Designing a Nanobody Against a DUF4258 Domain-Containing Protein

The target is a bacterial DUF4258 domain-containing protein.

Target sequence: MKPIRLTKHARGYFERRGFTVDEVETAIRSETWQSAEKGRLECAREYEFGRDWNGCRYAWKKVNPIFVEEETEIVVITVYTFYY

Starting nanobody, numbered sequentially along the chain: EVKLVESGGGLVQPGGSLRLSCAASGSISSFLVVGWYRQTPGKQRDLVADILGPDNPLYGDSVKGRFTISRDNTKNTVYLQMNSLKPEDTAVYYCYGDKISGGEYWGQGTQVTVSS

Every structure and binding outcome described here is a computational prediction rather than a measurement.

Candidate 1. The L58Y variant, mutated in CDR2, is predicted to bind far worse than the starting design. The binder's L58 lies against target H9, G12 and Y13, whereas the tyrosine variant cannot be placed on the target with confidence. Glycine has no side chain, so a neighbor can sit close to the helix at G12, and a long, rigid ring may not fit where leucine does. The starting sequence remains the working design.

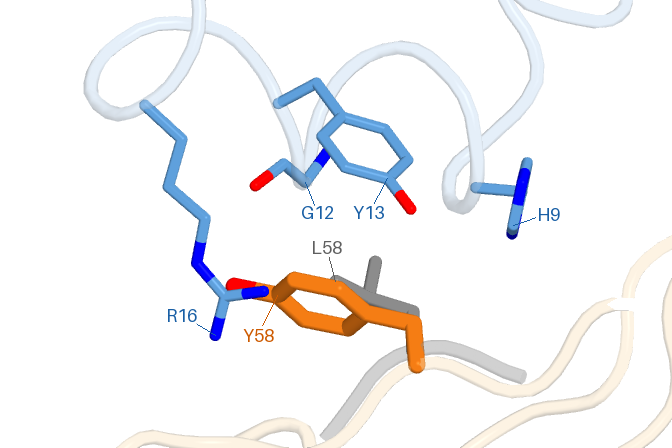
L58Y on the earlier pose, with the old side chain in gray, the new one in orange, and target H9, G12, Y13 and R16 in blue. Here and below, any dashes link polar atoms that lie close in one sampled model; the description keeps to bonds found in a majority of the models.

Candidate 2. If the binder is given P54T in CDR2, it is predicted to bind more strongly. P54 only grazes target K38, and T54 makes no lasting contact, so the contacts do not explain the gain. Removing proline's backbone constraint may let the loop settle more comfortably. P54T enters the working design.

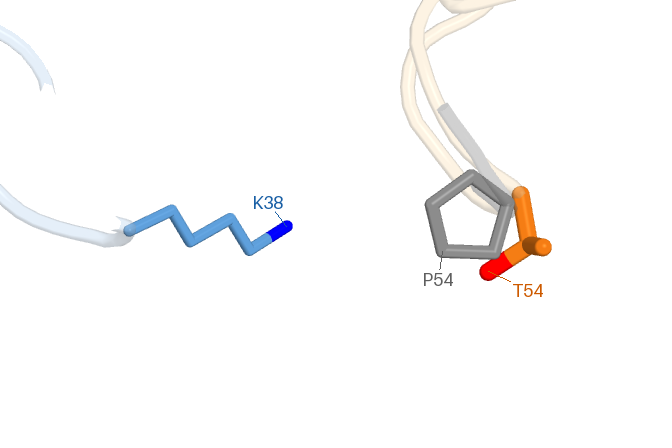
P54T beside target K38.

Candidate 3. For L52P, L58G and Y59N together, the computed result is a large loss relative to the working design. In this CDR2 stretch, L52 rests on target H9 and I77, L58 covers G12 and Y13, and the backbone of Y59 hydrogen-bonds to R16. The variant has no reliable binding mode. Stripping away nonpolar surface while altering backbone flexibility is a plausible cause, though no single mutation can be blamed. None is kept.

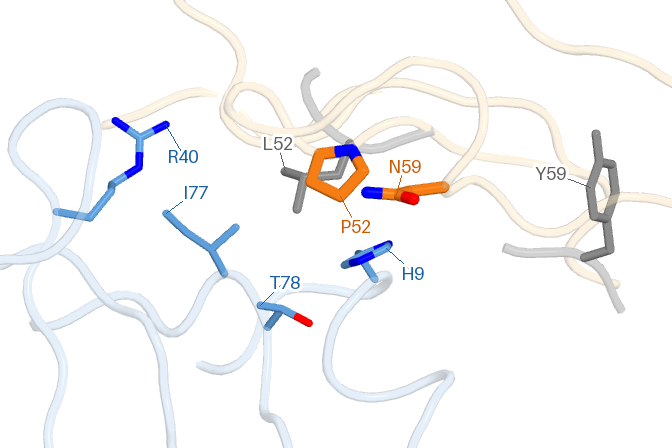
L52P and Y59N, with target H9, R40, I77 and T78.

Candidate 4. Combining L32A, L52D and L58F greatly destabilizes the modelled complex. The binder's L32, in CDR1, and L52 both touch target I77, and the variant's position is left uncertain. Alanine offers less surface to that isoleucine, aspartate brings a charge beside it, and phenylalanine may crowd the helix, as suggested for tyrosine. The working design stands.

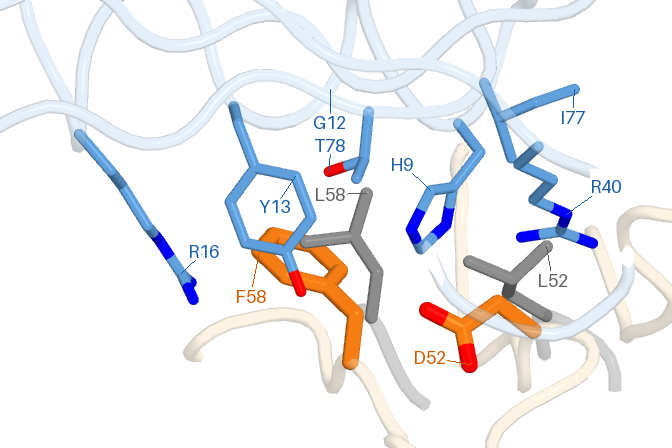
L58F and L52D, with target residues including H9, G12, Y13 and I77.

Candidate 5. The calculations indicate that E104M, in CDR3, disfavors complex formation. The binder's E104 forms a salt bridge with target K8, which neutral methionine cannot replace, and no dependable pose emerges. As this is the only mutation, it suggests that the negative charge beside K8 is useful. E104 stays.

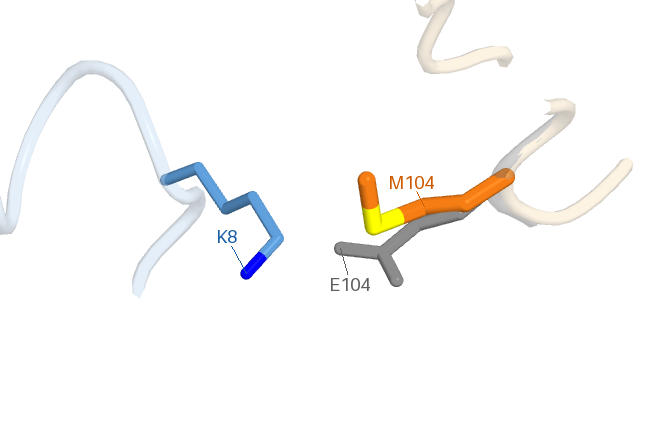
E104M beside target K8.

Candidate 6. Carrying D98Q and S101K in CDR3, the binder forms a predicted interaction far weaker than that of the working design. D98 pairs with target R5, while S101 brushes target E70. Glutamine gives up the charge pair, and although lysine could in principle attract E70, the model finds no convincing arrangement. The two effects cannot be separated, and both mutations are dropped.

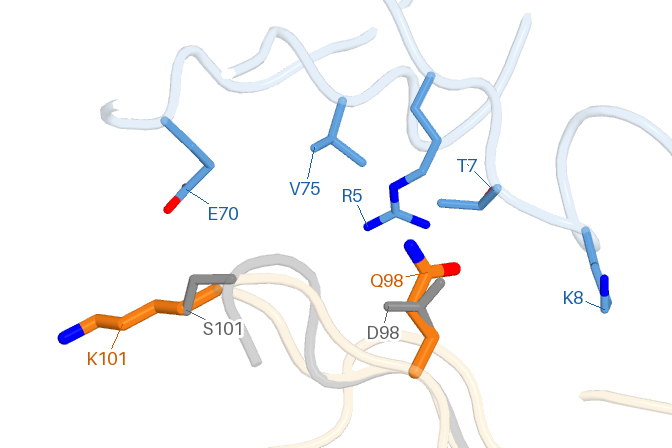
D98Q and S101K on the earlier pose, with target R5, T7, K8, E70 and V75.

Candidate 7. The Y96R variant, also mutated in CDR3, is expected to bind far worse. The binder's Y96 lies against target K8, and an aromatic ring is a good partner for lysine's long hydrocarbon stem. Arginine would put one positive charge next to another, which may be why the variant cannot be docked reliably. Y96 is retained.

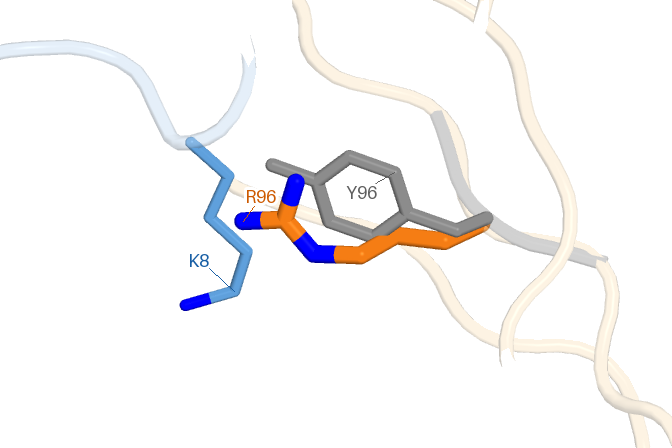
Y96R on the earlier pose, beside target K8.

Candidate 8. If the binder receives L52W, L58Q and Y96H, it is predicted to bind much less strongly. Its placement becomes doubtful, so new contacts cannot be read. Tryptophan may be too bulky against target H9 and I77, glutamine makes the contact with G12 and Y13 more polar, and histidine offers K8 a smaller ring. Any of these could contribute, and the working design is unchanged.

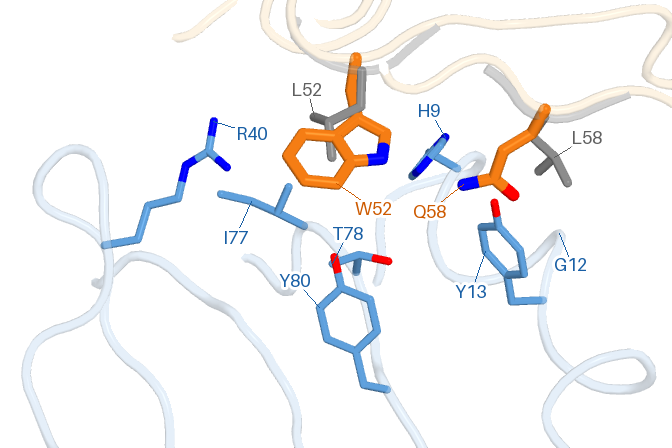
L58Q and L52W on the earlier pose, with target residues including H9, G12, Y13 and I77.

Candidate 9. With L58F, D98I and I100G, the modelled result is a large loss. The binder's I100, in CDR3, nestles against target E70 and V75, and its backbone hydrogen-bonds to R5. Glycine removes that side chain, isoleucine at 98 removes the charge facing R5, and position 58 again holds a ring. No trustworthy pose remains to distinguish these effects, and the set is discarded.

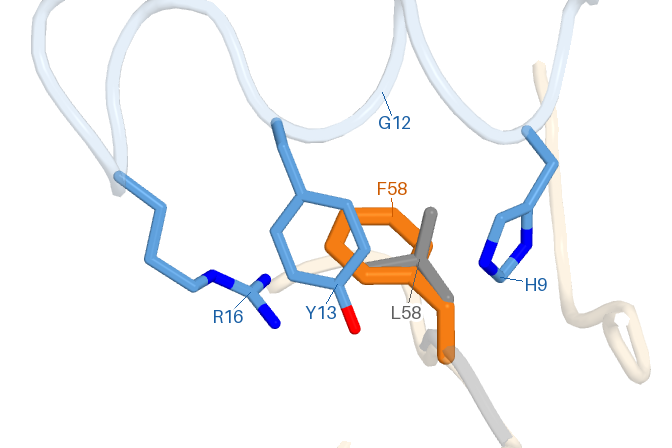
L58F on the earlier pose, with target H9, G12, Y13 and R16.

Candidate 10. Together, Y59V and I100Y destabilize the predicted complex. The binder's V59 loses the backbone hydrogen bond to target R16 and keeps only a glancing contact. Y100 preserves the backbone bond to R5 and the contact with V75, but trades E70 for V68. An unfavorable approach between binder K64 and target R16 also disappears, without rescuing the result. The lost bond or the bulkier ring could be responsible, and neither mutation is kept.

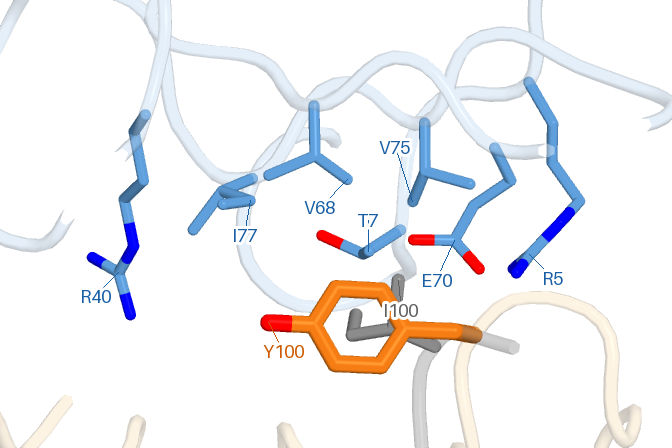
I100Y, with target residues including R5, V68, E70 and V75.

Candidate 11. The calculations indicate that V33I in CDR1, together with Y59M, strongly favors complex formation. The binder's V33 touches target H9, and the slightly larger isoleucine reaches T7 as well. M59 keeps the backbone hydrogen bond to R16, which does not require a tyrosine ring. In CDR3, I100 gains contact with target I77, and S101 settles against E70. A snugger overall fit is a reasonable inference, but the credit belongs to the pair, and both join the working design.

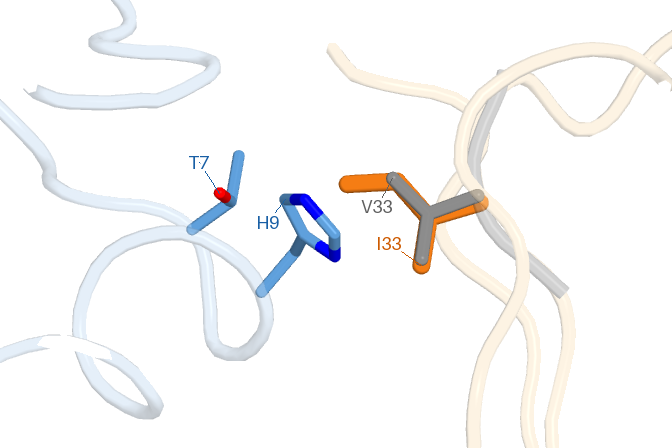
V33I, with target T7 and H9.

Candidate 12. Carrying L32V, G53D and N56E, the binder forms a stronger predicted interaction than the working design does. V32 still touches target I77. In CDR2, G53 has no steady contact, whereas D53 lies against target K38 and forms a salt bridge with R40. N56 only skims target H9, whereas E56 hydrogen-bonds to H9, T78 and Y80 and pairs with R17. Acidic side chains suit this basic surface, and the longer glutamate can reach polar groups that asparagine misses.

Nearby, binder L52 gains target T78, T54 meets K38, and the P57 backbone hydrogen-bonds to Y13. In exchange, binder D98 and I100 lose their bonds to R5, and I100 leaves I77. The CDR2 gains appear to outweigh these losses, although no mutation is tested alone. All three are carried forward.

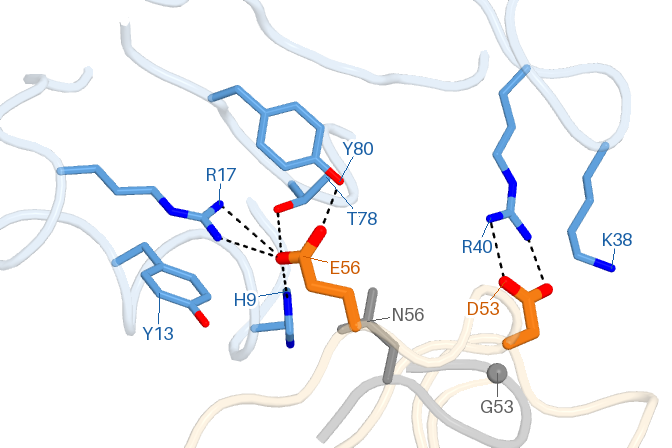
N56E and G53D, with target H9, Y13, R17, K38, R40, T78 and Y80.

Candidate 13. The L58P variant is predicted to bind worse than the working design. Where the binder's leucine covers target H9, G12 and Y13, proline has only a faint contact with Y13. Binder E56 also loses its packing against H9 and its hydrogen bond to Y80, and P57 loses its bond to Y13. Leucine thus seems both to fit the helix and to hold its neighbors in place, and it stays.

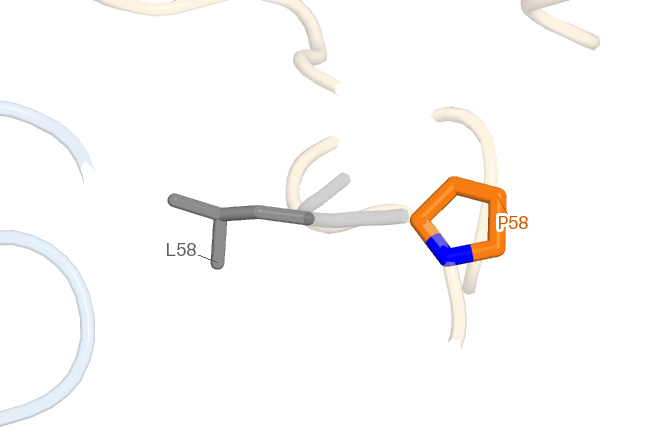
L58P, with the previous binder laid onto the new pose and no target residue near enough to draw.

Candidate 14. If I100Y and S101N are introduced, the binder is expected to bind much less strongly. Y100 keeps target E70 and V75, adds V68 and I77, and restores the backbone bond to R5, while N101 sits more firmly against E70 than serine does. These contacts do not account for the loss, a reminder that touching more of the target need not improve a design. Both mutations are dropped.

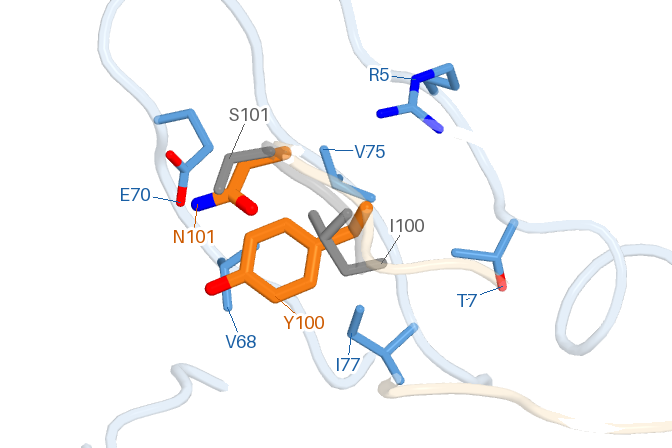
I100Y and S101N, with target R5, T7, V68, E70, V75 and I77.

Candidate 15. For L58E with D98P, the computed result is a large loss, and the binding mode is unresolved. The binder's D98 now only brushes target T7, but proline could distort CDR3. Glutamate at 58 puts a charge where leucine lies against target H9, G12 and Y13, which may be costly even with arginines nearby. The working design is retained.

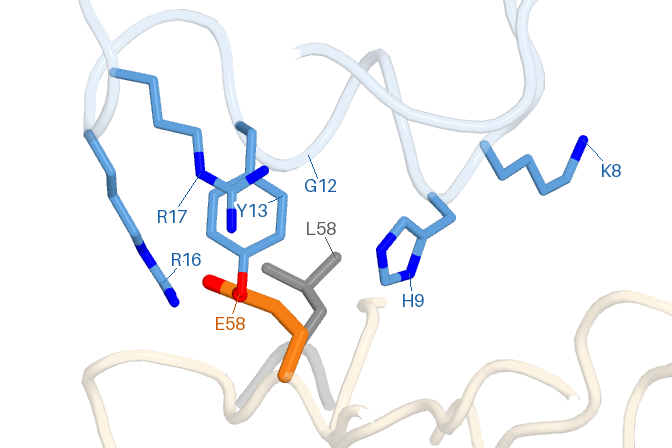
L58E on the earlier pose, with target K8, H9, G12, Y13, R16 and R17.

Candidate 16. Pairing I33V with L52V destabilizes the modelled complex. The binder's V33 still touches target T7 and H9, so reaching T7 does not require isoleucine. V52 keeps H9 and I77 but loses T78. Binder E56 lets go of H9, and T54 no longer rests on K38. A new salt bridge from binder D53 to K38 and restored bonds from D98 and I100 to R5 do not compensate. The shorter side chains probably loosen the fit around H9, and neither is adopted.

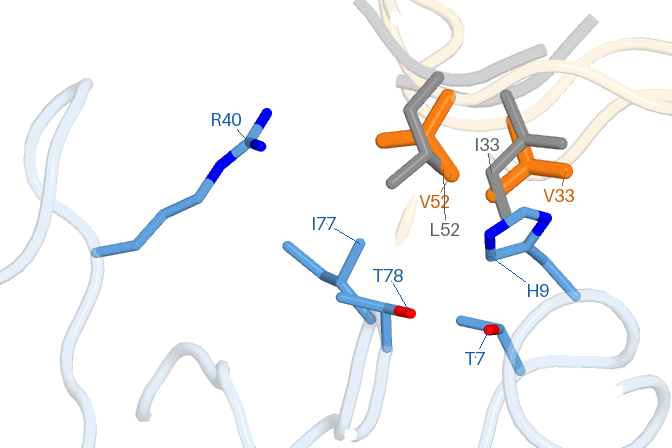
L52V and I33V, with target T7, H9, R40, I77 and T78.

The best design overall is candidate 12, which carries L32V, V33I, G53D, P54T, N56E and Y59M. It has a confidently modelled interface and is predicted to bind far better than the starting nanobody.

Final sequence: EVKLVESGGGLVQPGGSLRLSCAASGSISSFVIVGWYRQTPGKQRDLVADILDTDEPLMGDSVKGRFTISRDNTKNTVYLQMNSLKPEDTAVYYCYGDKISGGEYWGQGTQVTVSS

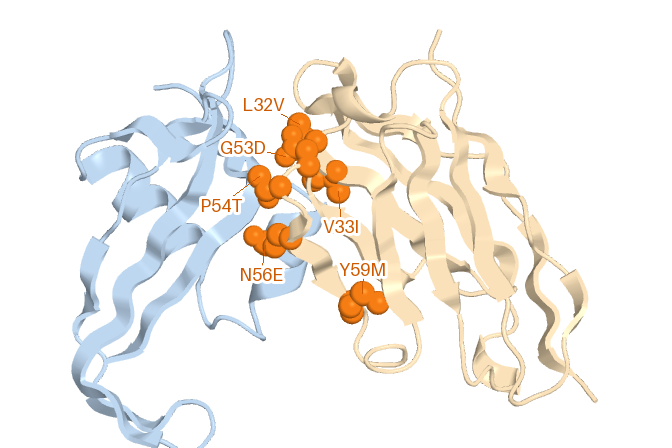
The final complex, with the target in pale blue, the binder in pale orange, and side chains that differ from the start as orange spheres.

The predictions favor a close aliphatic fit around target H9 and the neighboring strand residues I77 and T78. The binder supplies this through V32, I33 and L52, with D50 hydrogen-bonding to H9 and L58 covering the helix at G12 and Y13. Leucine is the preferred residue at 58, where every variant with a replacement is predicted to bind worse, although only tyrosine and proline are tested alone.

Around this center, the models favor acidic partners for the target's basic residues: D53 for R40, E56 for R17, D61 for R16 and E104 for K8. Target K8 also prefers the ring of binder Y96 to an arginine. Threonine is favored over proline at binder position 54, the backbone at 57 and 59 bonds to the target helix, and I100 suits the patch at target E70 and V75.

The predictions argue against rings or proline at binder position 58, and against adding positive charge or removing the acid beside target K8. With less certainty, since these changes come in combinations, they also disfavor shrinking 33 and 52 together or placing tyrosine at 100. Bonds to target R5 appear expendable when CDR2 is well seated around H9.